Sequence variants of a minibinder against an Acinetobacter helix-turn-helix transcriptional regulator

Target, the Acinetobacter regulator: MVICKLPILLAERKMRVADLIRGTGINKTTLHKLYNGELTRIDLETIDRICDYLDVQVGDLFVFEKDNKEQSVSK

Starting minibinder, 91 residues: NGYSQEYLDFLQDVRVDVQGYRNVLKHVTKAEARRMVTAIDDQRKVLSREAEYLFERDGISGRERERVRRFIRESYAELRRAYRRRALANQ

Computed backbone of the complex, before any changes:
């Protein structure tokens, strides 16, 4: 599954979600859902804004974790 | 009844931040967890100072002040212990 690491990235920068909302202008509901792992769709432009504002790469913001079950079946 | 919007926003922001730290806990590396222990403690101190400022500015009741103090203290203590445990876990 895709995991959003915003909580870590913001905490390390002494930022809160509210600071990100103000700094990027992204919709508050969208950022709350993304932050809490509840968002199922995201525009590339939204990713661009977040990465530019935080000075990170997409791979810092998202990580993919394989399911152990799928990994076993693939082998 | 007439809580300012800034006070209400502060309370919501704390709840959102805490929930995010809970949700990501099982997905962090040990190195990330170590950094989060310090970050969580630092943020708790900042939030406590902001809460006390808002309590005085807005004349928040003693009962409400204690509820908010307890929520911040207990939530962040739980988070700090959880992230420290994650940072020290064998893999």
């Amino acid at each position: 599954m895709v995991i959003c690491k915003l909580p870590i990235l913001l905490a390390e920068r002494k930022m809160r979600v509210a600071d990100l909302i103000r700094g990027t202008g992204i919709n508050k509901t969208t950022l709350h859902k993304l932050y809490n792992g509840e968002l199922t769709r995201i525009d590339l432009e939204t990713i661009d804004r977040i990465c530019d504002y935080l000075d990170v790469q997409v791979g810092d913001l998202f990580v993919f974790e394989k399911d152990n079950k799928e990994q076993s079946v693939s082998k | 009844n007439g809580y300012s919007q800034e006070y209400l926003d502060f309370l919501q922001d704390v709840r959102v931040d805490v929930q995010g730290y809970r949700n990501v806990l099982k997905h962090v590396t040990k190195a990330e967890a170590r950094r989060m222990v310090t970050a969580i403690d630092d943020q708790r101190k900042v939030l406590s100072r902001e809460a006390e400022y808002l309590f005085e500015r807005d004349g928040i009741s003693g009962r409400e002040r204690e509820r908010v103090r307890r929520f911040i203290r207990e939530s962040y203590a739980e988070l700090r212990r959880a992230y420290r445990r994650r940072a020290l876990a064998n893999q």

The site is largely helical. In the starting design, binder helix 1 runs from target K28 and H32, past target Y35 and N36, across target P7 and I8, to the strands carrying target I3 and E65. Binder helix 2 covers target I8 and A11 and forms salt bridges with target K5, E12 and R16. All structures and binding effects here are computed, and only experiments could confirm them.

Each mutant is compared with the parent sequence, meaning the best design at that point. Residues belong to the binder unless assigned to the target.

V28A, in the loop after helix 1, is predicted to be advantageous. Valine rests against target I8, whereas alanine only grazes it. Meanwhile, the H27 backbone gains a hydrogen bond to target K5, and E32 packs against the same lysine. The smaller side chain may let the neighboring residues settle closer to the target. The swap is carried forward.

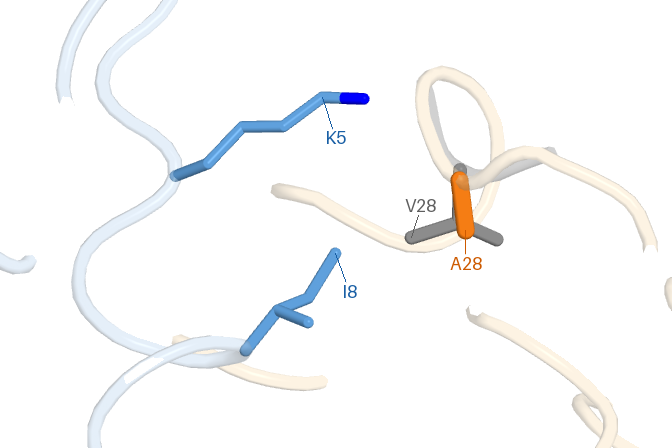
V28A beside target K5 and I8, with the old side chain in gray, the new one in orange and target residues in blue. Only one of the repeated predictions is pictured each time, with dashes for its possible hydrogen bonds; the text counts only contacts that most of the models share.

For Y21I, in helix 1, the predicted effect is positive. Tyrosine lies against target P7 and A11, while isoleucine makes only glancing contact with target P7 and Y35. R35 also stops packing against target E12. These reduced contacts do not explain the gain. Y21I joins V28A in the parent sequence.

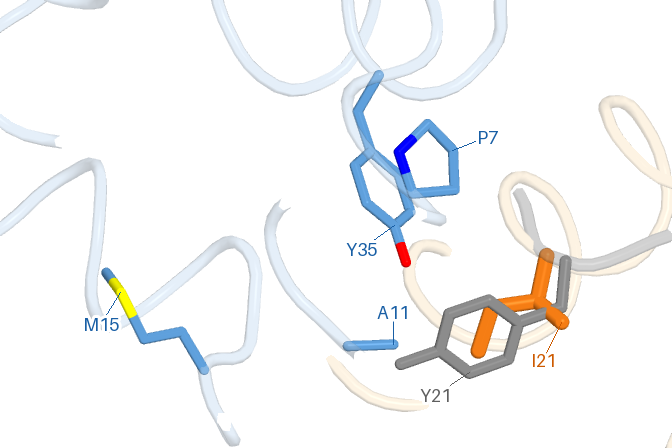
Y21I with target P7, A11, M15 and Y35.

The helix 1 mutant D13N+V16Y is predicted to be damaging. V16 fits against target H32 and Y35, but tyrosine keeps only the histidine contact, and position 13 remains peripheral. The salt bridge from D9 to target K28 disappears, as does the hydrogen bond from D17 to the backbone of target V17. The ring may be too bulky for the space valine fills, although the two swaps are not separated here. The parent sequence is retained.

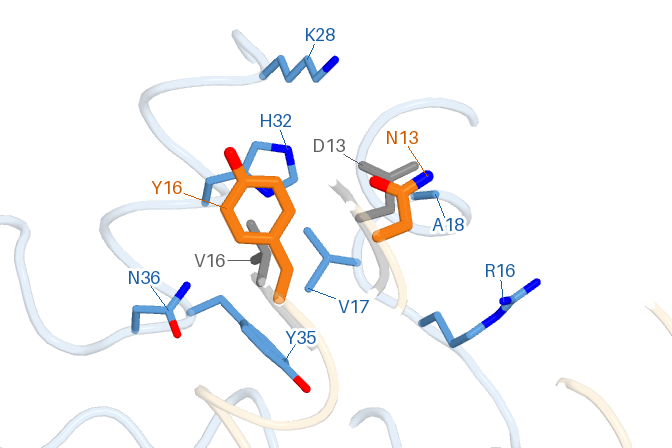
D13N+V16Y near target V17, A18, K28, H32 and Y35.

H27F+E32P has a strongly negative predicted effect. At the end of helix 1, phenylalanine lies against target I3, V63 and E65, but the hydrogen bonds from H27 to target E65 and, through its backbone, to target K5 are gone. In helix 2, proline gives up the E32 salt bridge to target K5 and its packing against target I8, and may also distort the helix. A new salt bridge between K26 and target E65 apparently does not compensate. Either swap could be responsible, and neither is kept.

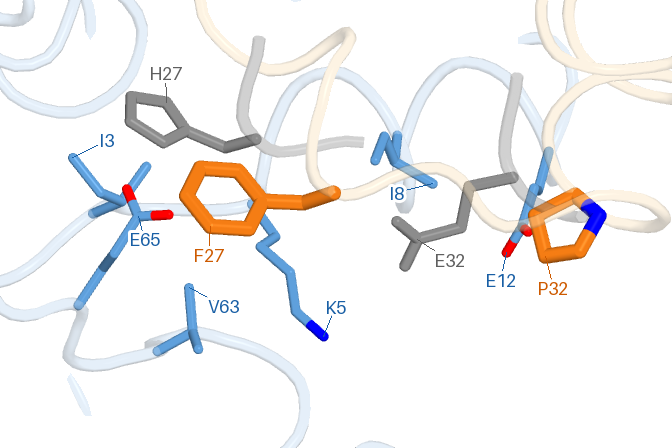
H27F+E32P among target I3, K5, I8, E12, V63 and E65.

G20V, within helix 1, is predicted to be severely damaging. The glycine backbone hydrogen-bonds to target N36. Valine replaces that bond with side-chain contacts to target P7, Y35 and N36, and the binder shifts on the target, separating V16 from target H32 and D9 from target K28. The helix probably passes too close to the target here to accommodate a side chain. Glycine stays.

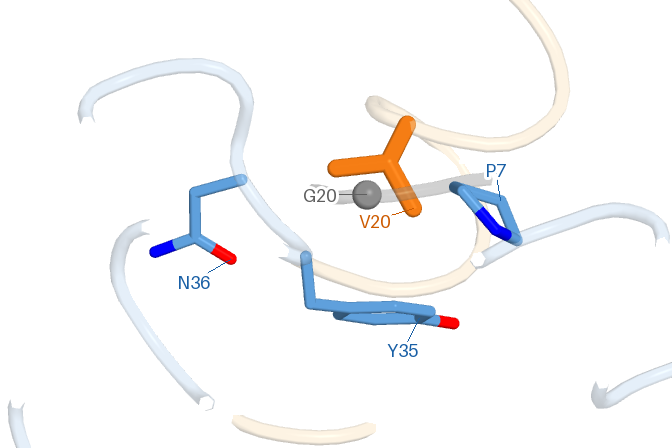
G20V facing target P7, Y35 and N36.

With Q12N+D17Y, both in helix 1, the predicted effect is negative. The shorter asparagine loses most of the contact that glutamine makes with target H32. Tyrosine lies against target R16, V17 and Y35, but forfeits the D17 salt bridge to the arginine and the hydrogen bonds to the other two. Added bulk seems a poor substitute for these polar links, though Q12N may share the cost. Both swaps are discarded.

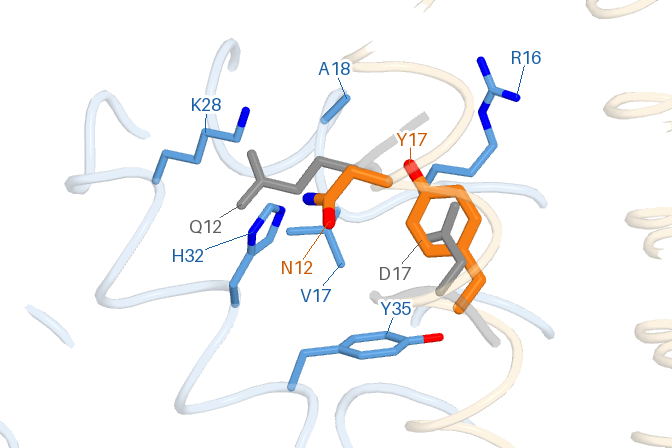
Q12N+D17Y with target R16, V17, H32 and Y35.

V24I, also in helix 1, is predicted to be tolerated, with no clear change. Both side chains sit against target K5, P7 and I8, suggesting that this patch accepts an extra carbon without rewarding it. The parent sequence keeps valine.

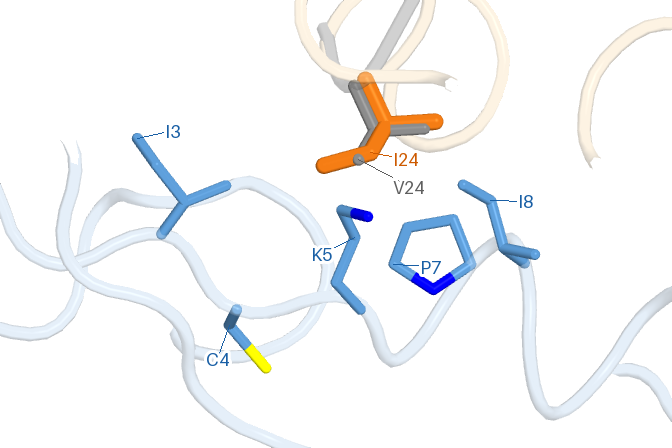
V24I against target K5, P7 and I8.

The predicted effect of F10L, early in helix 1, is neutral. Either residue only brushes target R16. D13 gains a salt bridge to that arginine, while D9 loses its bridge to target K28 and D17 its hydrogen bond to target V17, so the indirect changes may roughly cancel. The swap is not adopted.

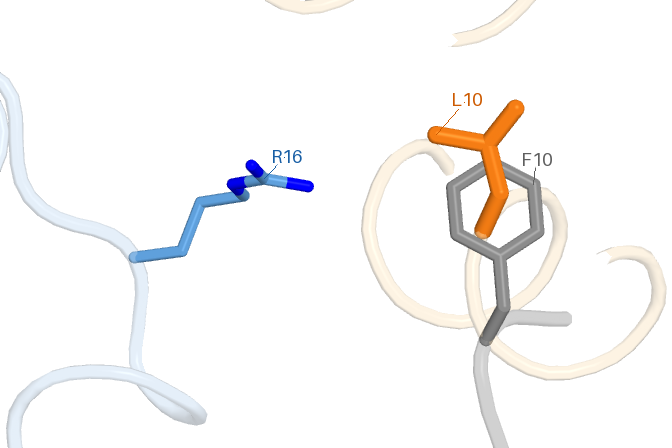
F10L near target R16.

Q12E is predicted to be tolerated, without benefit. Glutamine leans on target H32, whereas glutamate makes only marginal contact with target H32 and K28. The new negative charge forms no salt bridge with the nearby lysine, and Q12 remains.

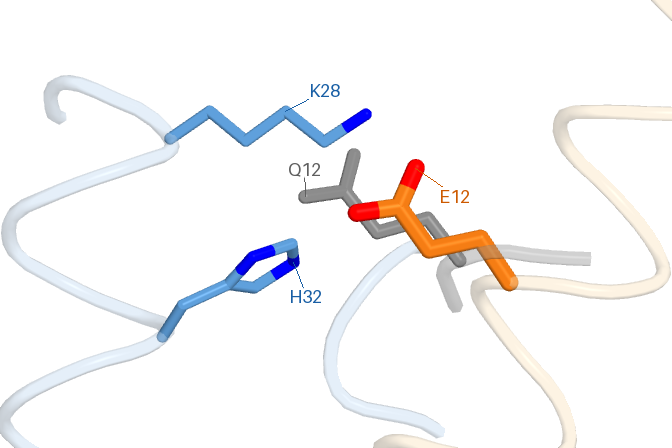
Q12E beside target K28 and H32.

For E32S, in helix 2, the predicted effect is strongly negative. Glutamate pairs with target K5 and packs against target I8. Serine, short and uncharged, loses the salt bridge and scarcely reaches the isoleucine, and the H27 backbone also releases target K5. This single swap suggests that the contacts around that lysine depend on the length and charge of E32, which is retained.

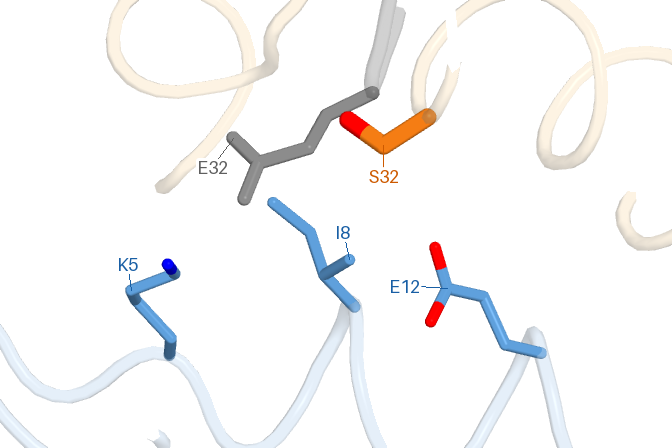
E32S with target K5, I8 and E12.

V16L+Q43Y, with one swap in each interface helix, is predicted to be damaging. Leucine keeps the valine contacts with target H32 and Y35 and adds target V17. Where Q43 rests on target R16, tyrosine spreads over target K14, M15 and R16 and hydrogen-bonds to the backbone there. However, D17 loses its packing against target R16 and its hydrogen bond to target V17. The larger residues may disturb D17 more than they contribute, but their separate effects are unknown. Neither is carried forward.

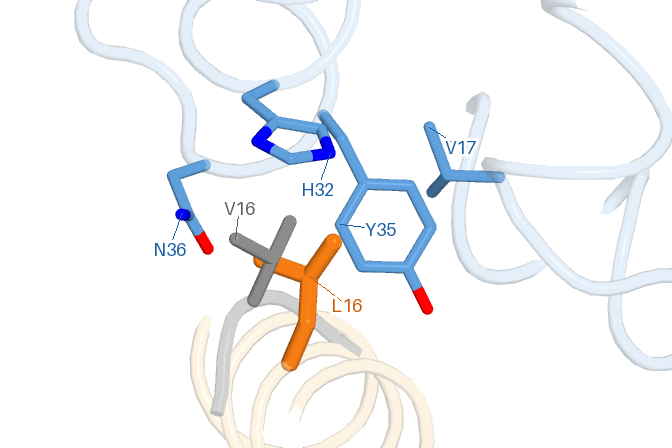
V16L among target V17, H32, Y35 and N36.

The helix 2 mutant M36G+D42Y has a large negative predicted effect. Methionine covers target I8 and A11, and glycine leaves no lasting contact in its place. Tyrosine at 42 turns a marginal contact with target K14 into packing, while N23 loses its hydrogen bond to the backbone of target N36. Lost hydrophobic cover and a more flexible helix are plausible causes, although M36G is not tested alone. The parent sequence is unchanged.

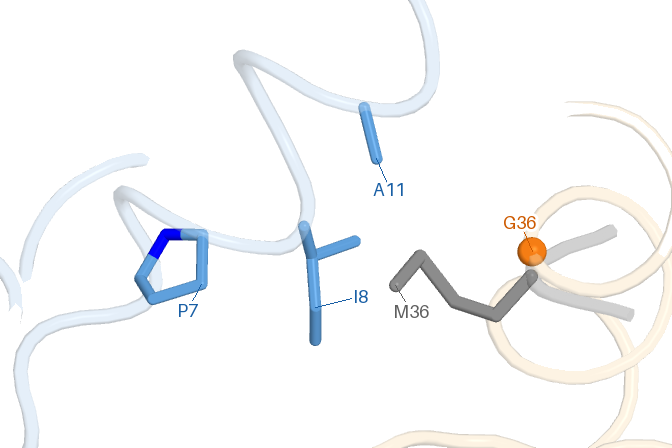
M36G opposite target P7, I8 and A11.

I21F+E32Y is predicted to be highly damaging. Phenylalanine at binder position 21, like isoleucine, only skims target P7 and Y35. Tyrosine at 32 lies against target I3 and K5, losing the salt bridge and the packing against target I8. The binder changes position, and D9 and D17 lose contacts in helix 1. By analogy with E32S, removal of the glutamate is the likelier cause, but I21F may contribute. Both swaps are dropped.

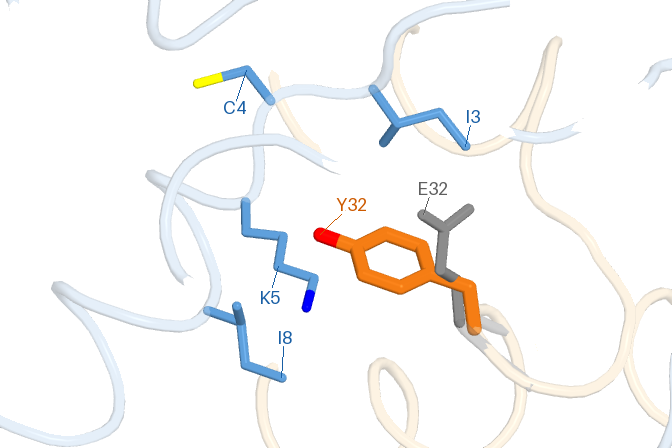
E32Y near target I3, C4, K5 and I8, with the old binder superimposed on the new pose.

For G20L, the predicted effect is strongly negative. Leucine presses against target P7 and Y35, and the backbone hydrogen bond to target N36 is lost. About one turn away, D17 loses its hydrogen bonds to target V17 and Y35. As with valine, the side chain appears to wedge helix 1 out of position, and the swap is rejected.

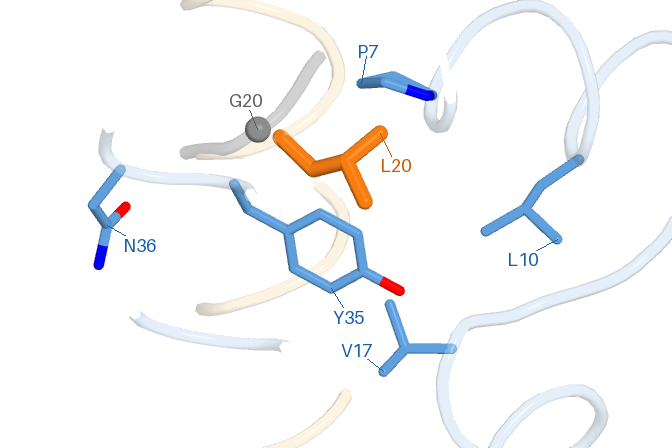
G20L with target P7, L10, V17, Y35 and N36.

G20S is predicted to be severely damaging. Serine meets target Y35, but the glycine hydrogen bond to target N36 disappears, along with the same D17 hydrogen bonds and the packing of Q19 against target N36. That even a small polar residue is so costly points to a lack of space. The parent sequence keeps G20.

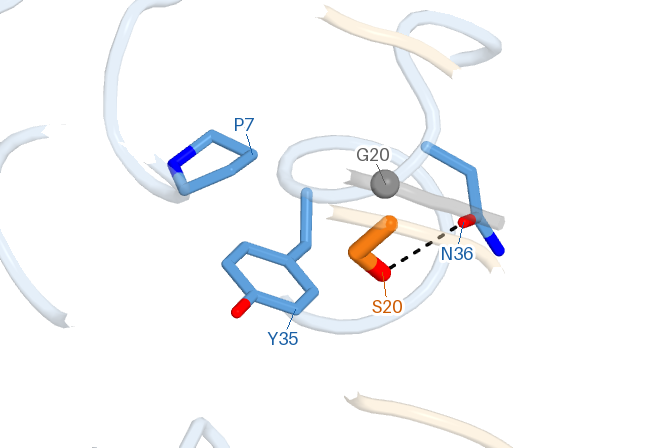
G20S beside target P7, Y35 and N36.

D13N+V46S is predicted to be advantageous. In helix 1, the peripheral aspartate becomes an asparagine that sits against target V17 and A18 and hydrogen-bonds to target H32. In helix 2, V46 has no persistent target contact, whereas the serine hydroxyl can accept a hydrogen bond and engages target R16. V16 and D17 now also pack against target V17, and Q43 bonds to the backbone of target M15. Both helices thus seem better seated around this loop of the target. D13N also occurs in the unfavorable D13N+V16Y mutant, where it lacks these contacts, so neither swap can take sole credit. Both are carried forward.

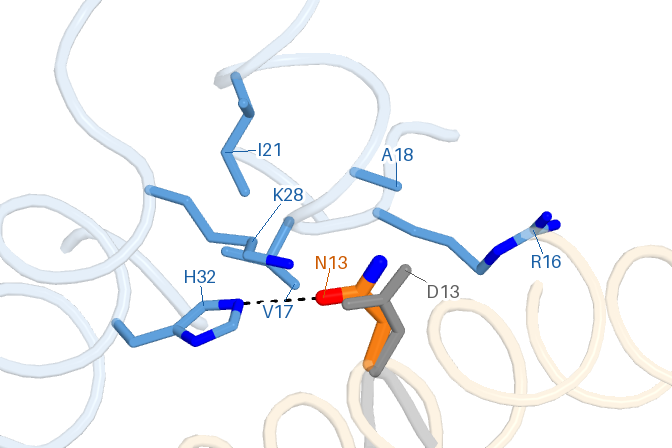
D13N among target R16, V17, A18, K28 and H32.

E32G has a strongly negative predicted effect. Glycine removes the salt bridge to target K5 and the packing against target I8, and the H27 backbone again loses its hydrogen bond to the lysine. The resemblance to E32S suggests that the missing glutamate contacts matter, beyond any loosening of the helix. The swap is not kept.

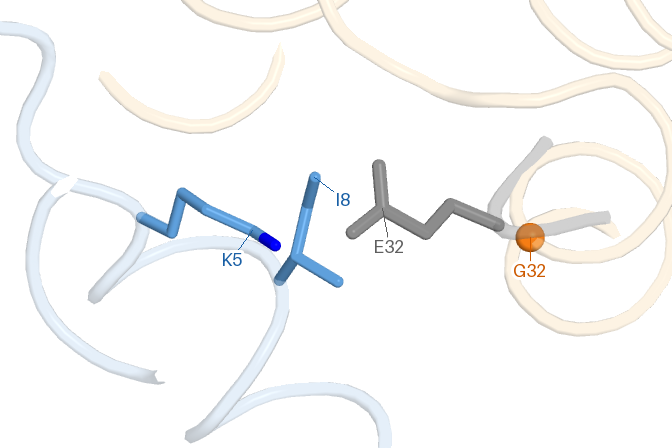
E32G with target K5 and I8.

The best design overall is V28A+Y21I+D13N+V46S, and the combined predicted effect relative to the start is strongly positive. Its interface is modelled with confidence.

Final sequence: NGYSQEYLDFLQNVRVDVQGIRNVLKHATKAEARRMVTAIDDQRKSLSREAEYLFERDGISGRERERVRRFIRESYAELRRAYRRRALANQ

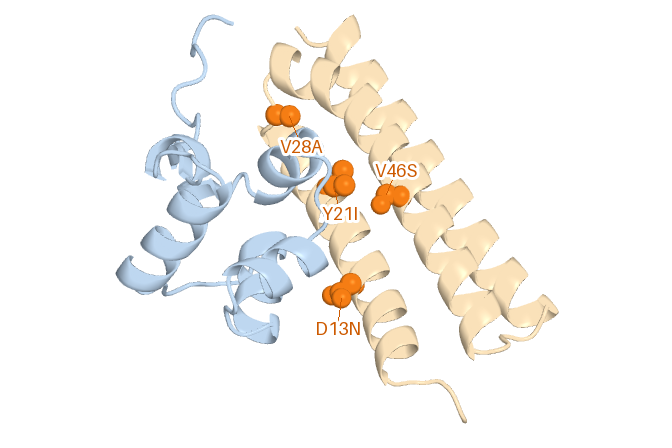
The whole final complex, with the target in pale blue, the binder in pale orange and the side chains that differ from the start as orange spheres.

Against this target, the predictions favor a closely seated helix 1 with glycine at position 20, opposite target Y35 and N36. They also favor glutamate at 32, which pairs with target K5 and appears to support the H27 backbone bond to that lysine. Single swaps back both preferences. Paired swaps suggest, less firmly, a compact valine at 16, aspartate at 17 for hydrogen bonding to the backbone of target V17, histidine at 27 toward target E65, and hydrophobic methionine at 36 over target I8 and A11.

The predictions further favor a small alanine at 28, isoleucine over tyrosine at 21, and the short polar pair N13 and S46 facing target H32 and R16, respectively. Conservative swaps at 10, 12 and 24 are expected to matter little. The changes to avoid are adding a side chain at 20, removing the glutamate at 32 and, more tentatively, adding bulk at 16 or 17 at the expense of the surrounding hydrogen bonds.